The starting design was an 80-residue helical minibinder directed against DNA-directed RNA polymerase subunit Rpo5.

Target sequence: MKKKKFNILDHELVPEHVILSKEEAEEVLKKFNIKPEQLPKILTTDPVVKAIGAKKGDIIKVIRKSKTALKSVVYRLVVEESEISPARDISAEMFGEE

Starting binder sequence: SQEEEDRIKERIMLRLLLRYARLQLKYLGFSDKIIREMPDFIREVVRKEKLYKKYPITEKGIITLHEELYMNFLEYRADQ

All structures were computed, and every outcome is a prediction from a modeled interface, not a measurement.

Binder helix 1 laid Leu16, Tyr20 and Leu23 along a target helix bearing Ile90, Met94 and Phe95. Helix 3 set Met71 among the target's Phe32, Pro40, Val74 and Tyr75, while its Glu67, Glu68 and Glu75 paired with target Arg76, Arg64 and Lys31, respectively. Helix 2 and the following loop met the target loop spanning Thr68 to Leu70. Each design below mutated the best binder so far, called the parent.

## Design 1

The mutations p.Tyr27Glu/p.Thr64Asp were predicted to be tolerated, with no net change. In helix 1, Glu27 still touched target Pro86, while Asp64 in helix 3 found no steady partner. Binder Glu68 lost its salt bridge, and new contacts formed with the target's Lys67 to Ala69. The parent was kept.

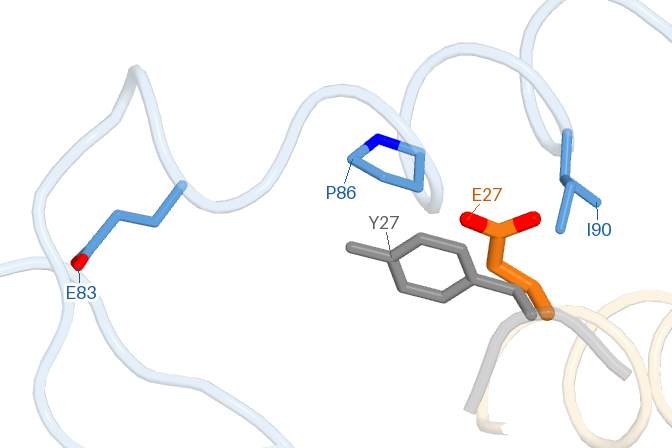
The p.Tyr27Glu mutation near target Glu83, Pro86 and Ile90, with the old side chain gray, the new one orange and target residues blue. Only one of the repeated predictions is pictured each time, with dashes for its possible hydrogen bonds; a bond that most other predictions lack is treated as absent in the text.

## Design 2

Combining p.Phe30Leu/p.Tyr70Pro was predicted to be severely damaging. No reliable binding arrangement emerged. In the parent, loop residue Phe30 had touched target Ile34 and Gln38, and Tyr70 had met target Pro40 and hydrogen-bonded to the Gln38 backbone. Proline cannot supply that bond and may have distorted helix 3.

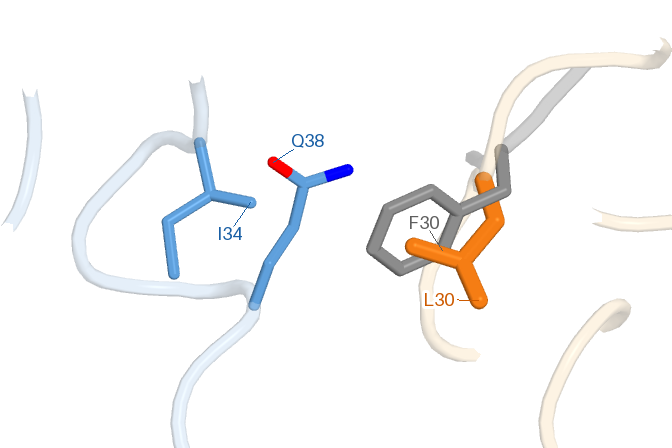
The p.Phe30Leu mutation, overlaid on the parent's pose, with target Ile34 and Gln38.

## Design 3

With p.Glu49Gln/p.Ile62Phe, the prediction was a tolerated, essentially neutral change. Gln49 in helix 2 stayed against target Ala69 and added a hydrogen bond to its backbone. Phe62 in helix 3 met target Phe95, as isoleucine had. Both apparently filled existing roles, and neither was carried forward.

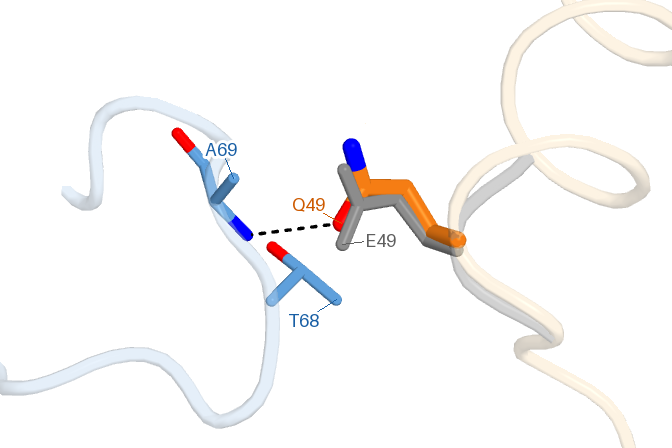
The p.Glu49Gln mutation beside target Thr68 and Ala69.

## Design 4

The pair p.Leu16Asp/p.Met71Glu was predicted to be highly damaging. Asp16 kept target Met94 but lost Phe95. Glu71 retained target Val74 and hydrogen-bonded to the Tyr75 backbone, but gave up Phe32 and Pro40. Both mutations put a carboxylate against a nonpolar surface, where shedding water was probably costly.

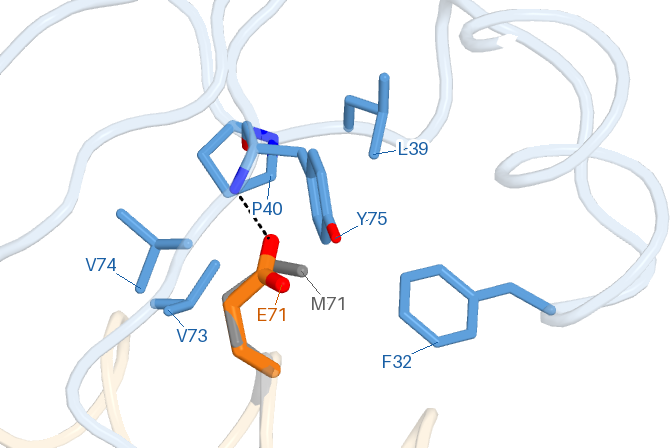
The p.Met71Glu mutation among target Phe32, Pro40, Val74 and Tyr75.

## Design 5

Together, p.Leu23Phe/p.Glu59Pro/p.Tyr70Arg/p.Leu74Phe were predicted to be damaging. Phe23 traded target Ile90 for Met94, and Pro59 lost the glutamate's hydrogen bond to target Ser91. Arg70 lacked the tyrosine's contacts and brought positive charge near target Lys41, a plausible source of repulsion. Phe74 preserved the leucine's contacts with target Phe32 and Ile34.

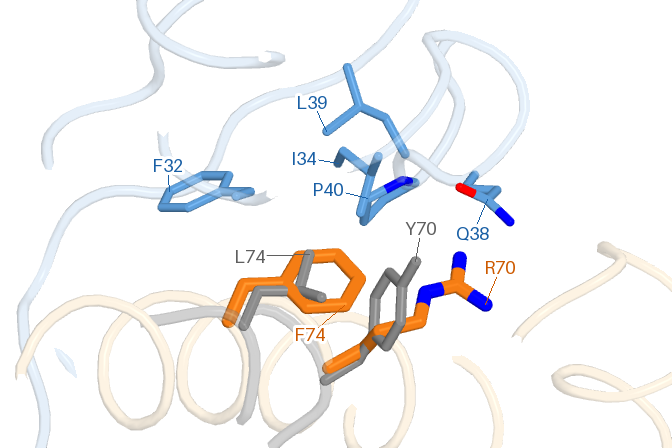
The p.Leu74Phe and p.Tyr70Arg mutations near target Phe32, Ile34, Gln38 and Pro40.

## Design 6

The p.Tyr27Glu/p.Leu51Phe design was predicted to be tolerated, about level with the parent, which stayed. Position 27 shifted from target Pro86 to Ile90, and the larger loop residue Phe51 reached target Leu70 as well as Thr68. Binder Glu68 again lost its salt bridge to target Arg64, suggesting that this pair was dispensable.

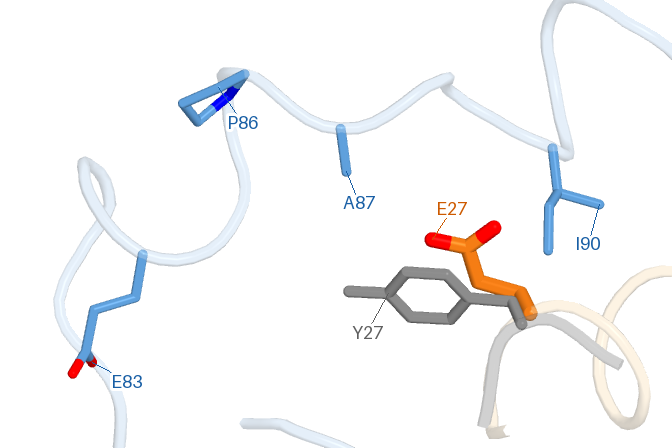
The p.Tyr27Glu mutation beside target Pro86, Ala87 and Ile90.

## Design 7

A damaging effect was predicted for p.Gln24Thr/p.Leu28Val/p.Glu49Asn/p.Glu75Arg. Thr24 settled against target Ile90 and Val28 kept the leucine's contacts with target Gln38, but the shorter Asn49 only grazed target Ala69. Arg75 hydrogen-bonded to the target's Val73 backbone while losing Lys31 and Phe32. Reversing the charge near two target lysines may have contributed.

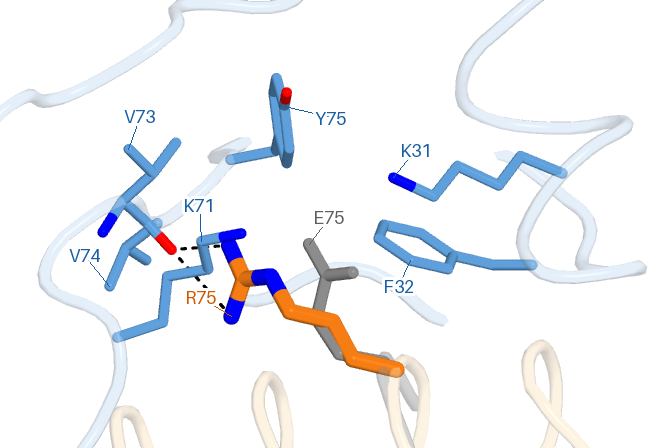
The p.Glu75Arg mutation near target Lys31, Phe32, Lys71 and Val73.

## Design 8

The set p.Tyr27Gly/p.Glu49Arg/p.Leu69Arg/p.Glu75Leu was predicted to be severely damaging. The model could not place this binder reliably, so contacts could not explain the result. Glycine may have loosened helix 1, Leu75 could not pair with target Lys31, and both arginines added positive charge near a lysine-bearing target loop.

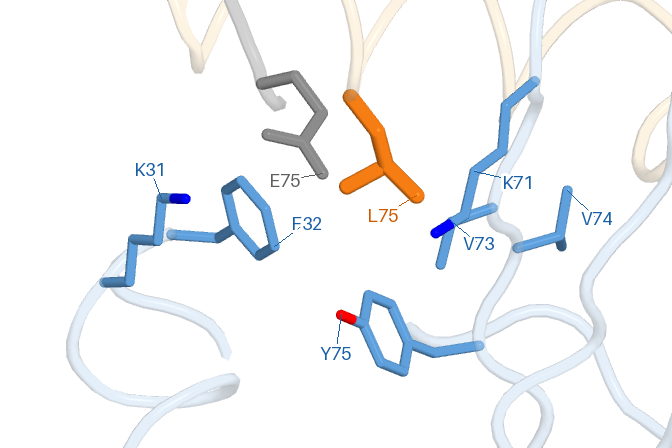
The p.Glu75Leu mutation near target Lys31, Phe32 and Lys71.

## Design 9

For p.Leu16Tyr/p.Glu59Thr/p.Glu67Arg/p.Tyr70Gln, the predicted effect was strongly damaging. Tyr16 lost target Met94, and Thr59 lost the hydrogen bond to target Ser91. Gln70 kept the bond to the target's Gln38 backbone but left Pro40. Arg67 touched that proline, yet replaced the salt bridge to target Arg76 with a probably repulsive pairing of like charges.

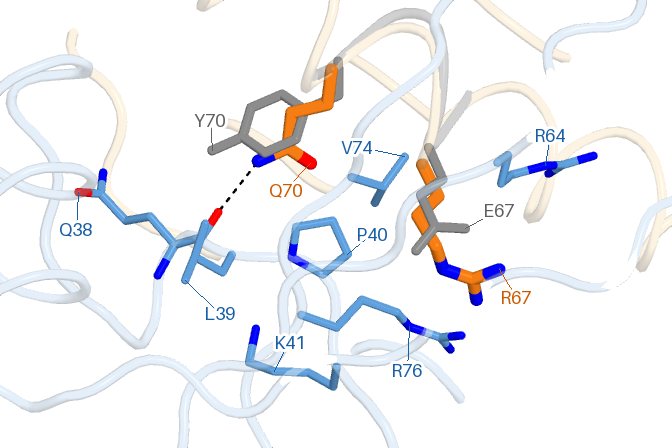
The p.Glu67Arg and p.Tyr70Gln mutations near target Gln38, Pro40, Lys41 and Arg76.

## Design 10

The mutations p.Glu49Leu/p.Leu74Phe were predicted to be tolerated, without clear gain, and were not retained. Leu49 added target Leu70 to the existing Ala69 contact, and Phe74 again lay against target Phe32 and Ile34. This patch appeared to accept either hydrophobic side chain, making Phe74 an unlikely culprit in design 5.

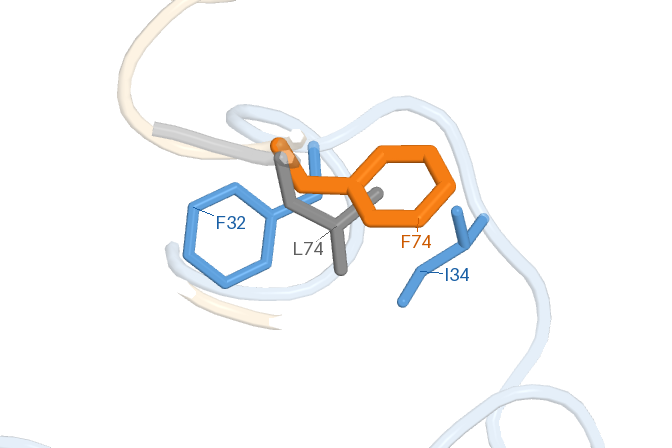
The p.Leu74Phe mutation beside target Phe32 and Ile34.

## Design 11

The combination p.Lys54Tyr/p.Glu68Ile was predicted to be advantageous and became the parent. Loop residue Lys54 had only brushed target Lys67 and Thr68, whereas tyrosine rested against both. Ile68 exchanged the salt bridge with target Arg64 for contact with target Leu70, which binder Leu51 now reached too. Better nonpolar coverage of this loop may explain the gain, though neither mutation was tested alone.

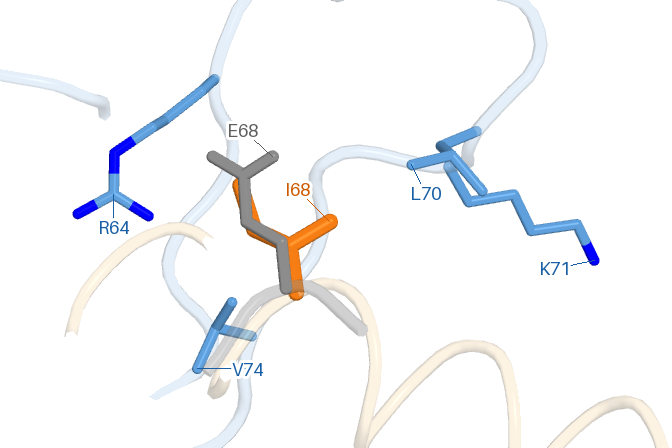
The p.Glu68Ile mutation near target Arg64, Leu70, Lys71 and Val74.

## Design 12

Introducing p.Phe30Leu/p.Leu51Ile was predicted to be tolerated but neutral, leaving the parent in place. Leu30 kept target Gln38 but lost Ile34, while Ile51 kept target Thr68 but lost Leu70. The backbone of binder Gly29 gained a hydrogen bond to target Gln38. Tolerance of Leu30 here pointed to Pro70 as the likelier problem in design 2.

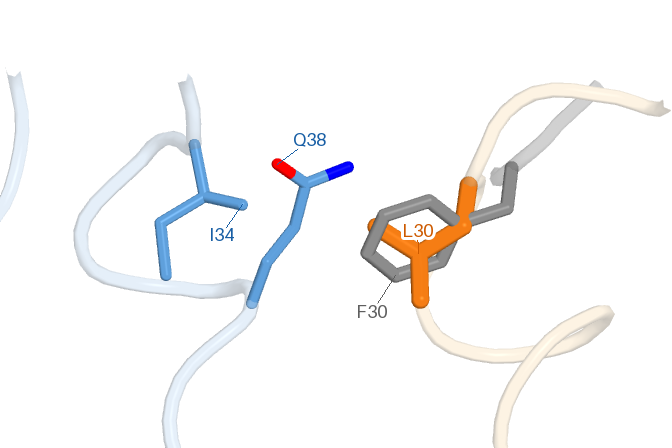
The p.Phe30Leu mutation beside target Ile34 and Gln38.

## Design 13

Jointly, p.Gln24Met/p.Val45Ser/p.Thr64Glu/p.Glu75Gln were predicted to be advantageous, giving a new parent. Met24 nestled against target Ala87 and Ile90, which glutamine had merely skimmed. Glu64 formed a salt bridge to target Arg64, unlike threonine or the shorter aspartate of design 1. Gln75 gave up salt bridges to target Lys31 and Lys71, but hydrogen-bonded to Lys31 and stayed against Phe32. Ser45 largely relinquished target Leu70. The new contacts at 24 and 64 plausibly outweighed these losses.

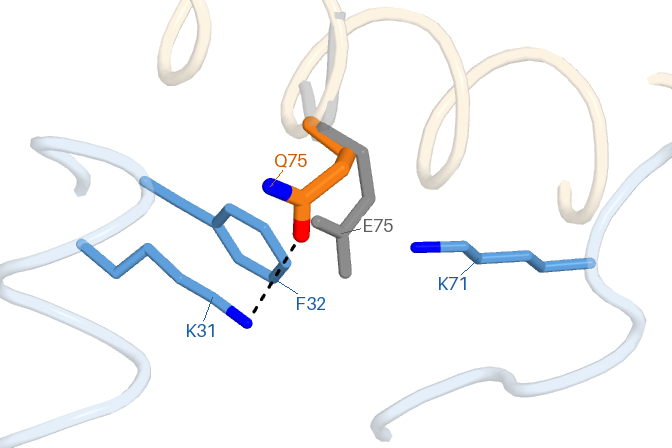
The p.Glu75Gln mutation near target Lys31, Phe32 and Lys71.

## Design 14

The pair p.Leu16Val/p.Ala78Asp was predicted to be damaging. The shorter Val16 touched target Phe95 but not Met94. Near the end of helix 3, Asp78 weakened the alanine's contact with target Lys31 and formed no salt bridge. Like the earlier replacements of Leu16, valine failed to span both nonpolar partners, a possible shared cause.

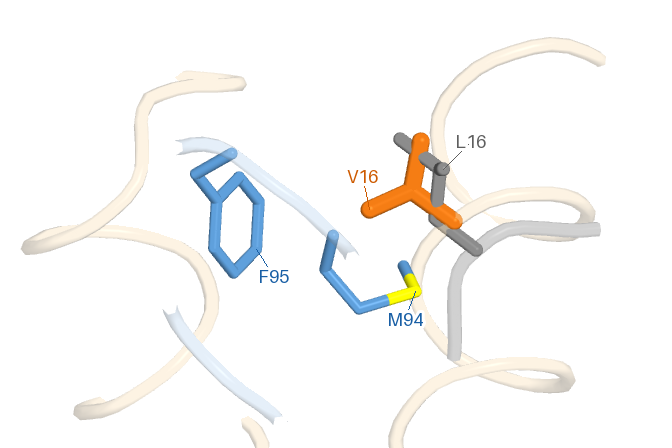
The p.Leu16Val mutation beside target Met94 and Phe95.

## Design 15

A tolerated, neutral result was predicted for p.Leu51Val/p.Thr58Arg, and the parent stood. Val51 lost steady contact with target Thr68 and Leu70, although binder Glu49 now reached Leu70. Loop residue Arg58, like threonine, remained marginal to target Phe95. Neither position appeared critical.

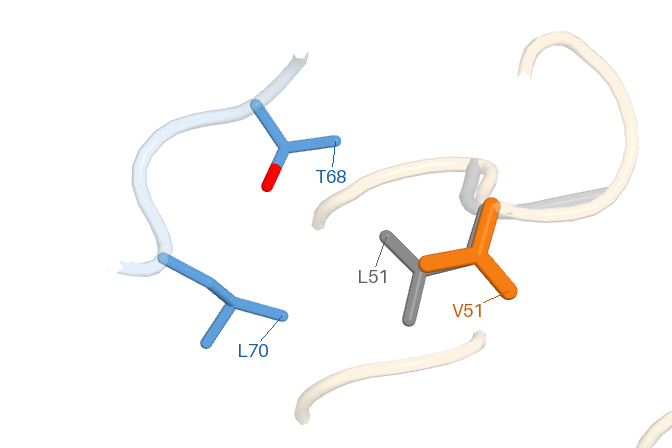
The p.Leu51Val mutation near target Thr68 and Leu70.

## Design 16

The mutations p.Phe30Glu/p.Ile63Val were predicted to be damaging. Glu30 replaced the ring's contacts with target Ile34 and Gln38 by a hydrogen bond to Gln38, while position 63 stayed peripheral. Binder Arg19, Leu28 and Glu59 lost their polar links to target Glu93, Gln38 and Ser91, respectively. Since leucine had been tolerated at 30, losing nonpolar character there may have unsettled the interface.

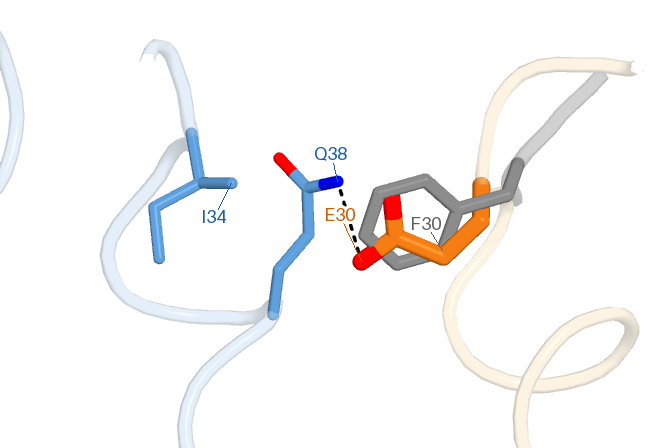
The p.Phe30Glu mutation beside target Ile34 and Gln38.

## The final design and the target's preferences

Design 13 was the best overall, with a confidently modeled interface and better predicted binding than the start. It carried p.Gln24Met/p.Val45Ser/p.Lys54Tyr/p.Thr64Glu/p.Glu68Ile/p.Glu75Gln.

Final binder sequence: SQEEEDRIKERIMLRLLLRYARLMLKYLGFSDKIIREMPDFIRESVRKEKLYKYYPITEKGIIELHEILYMNFLQYRADQ

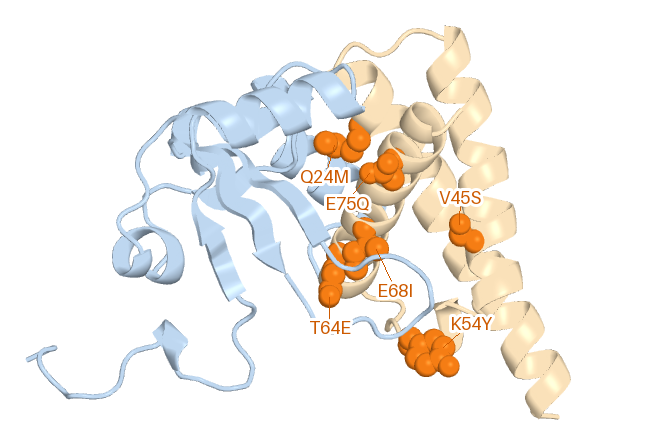
The final complex, with the target pale blue, the binder pale orange and side chains differing from the start as orange spheres.

Because mutations came in groups, individual preferences remained inferences. The predictions favored nonpolar coverage of three target surfaces. Binder Leu16, Tyr20, Leu23 and Met24 lined the helix from Ala87 to Phe95. Binder Tyr70, Met71 and leucine or phenylalanine at 30 and 74 covered the region around Phe32, Ile34, Gln38 and Pro40. Binder Tyr54 and Ile68 met the loop from Lys67 to Leu70.

Around these patches, the predictions favored binder Glu64 and Glu67 opposite target Arg64 and Arg76, Glu59 beside target Ser91, and glutamine or glutamate at 75 facing target Lys31. Binder positions 27, 49, 51 and 62 allowed some variation. The predictions argued against replacing Leu16 or Tyr70, placing acidic residues at 30 or 71, introducing proline into helix 3, and pointing arginine toward the target's basic residues.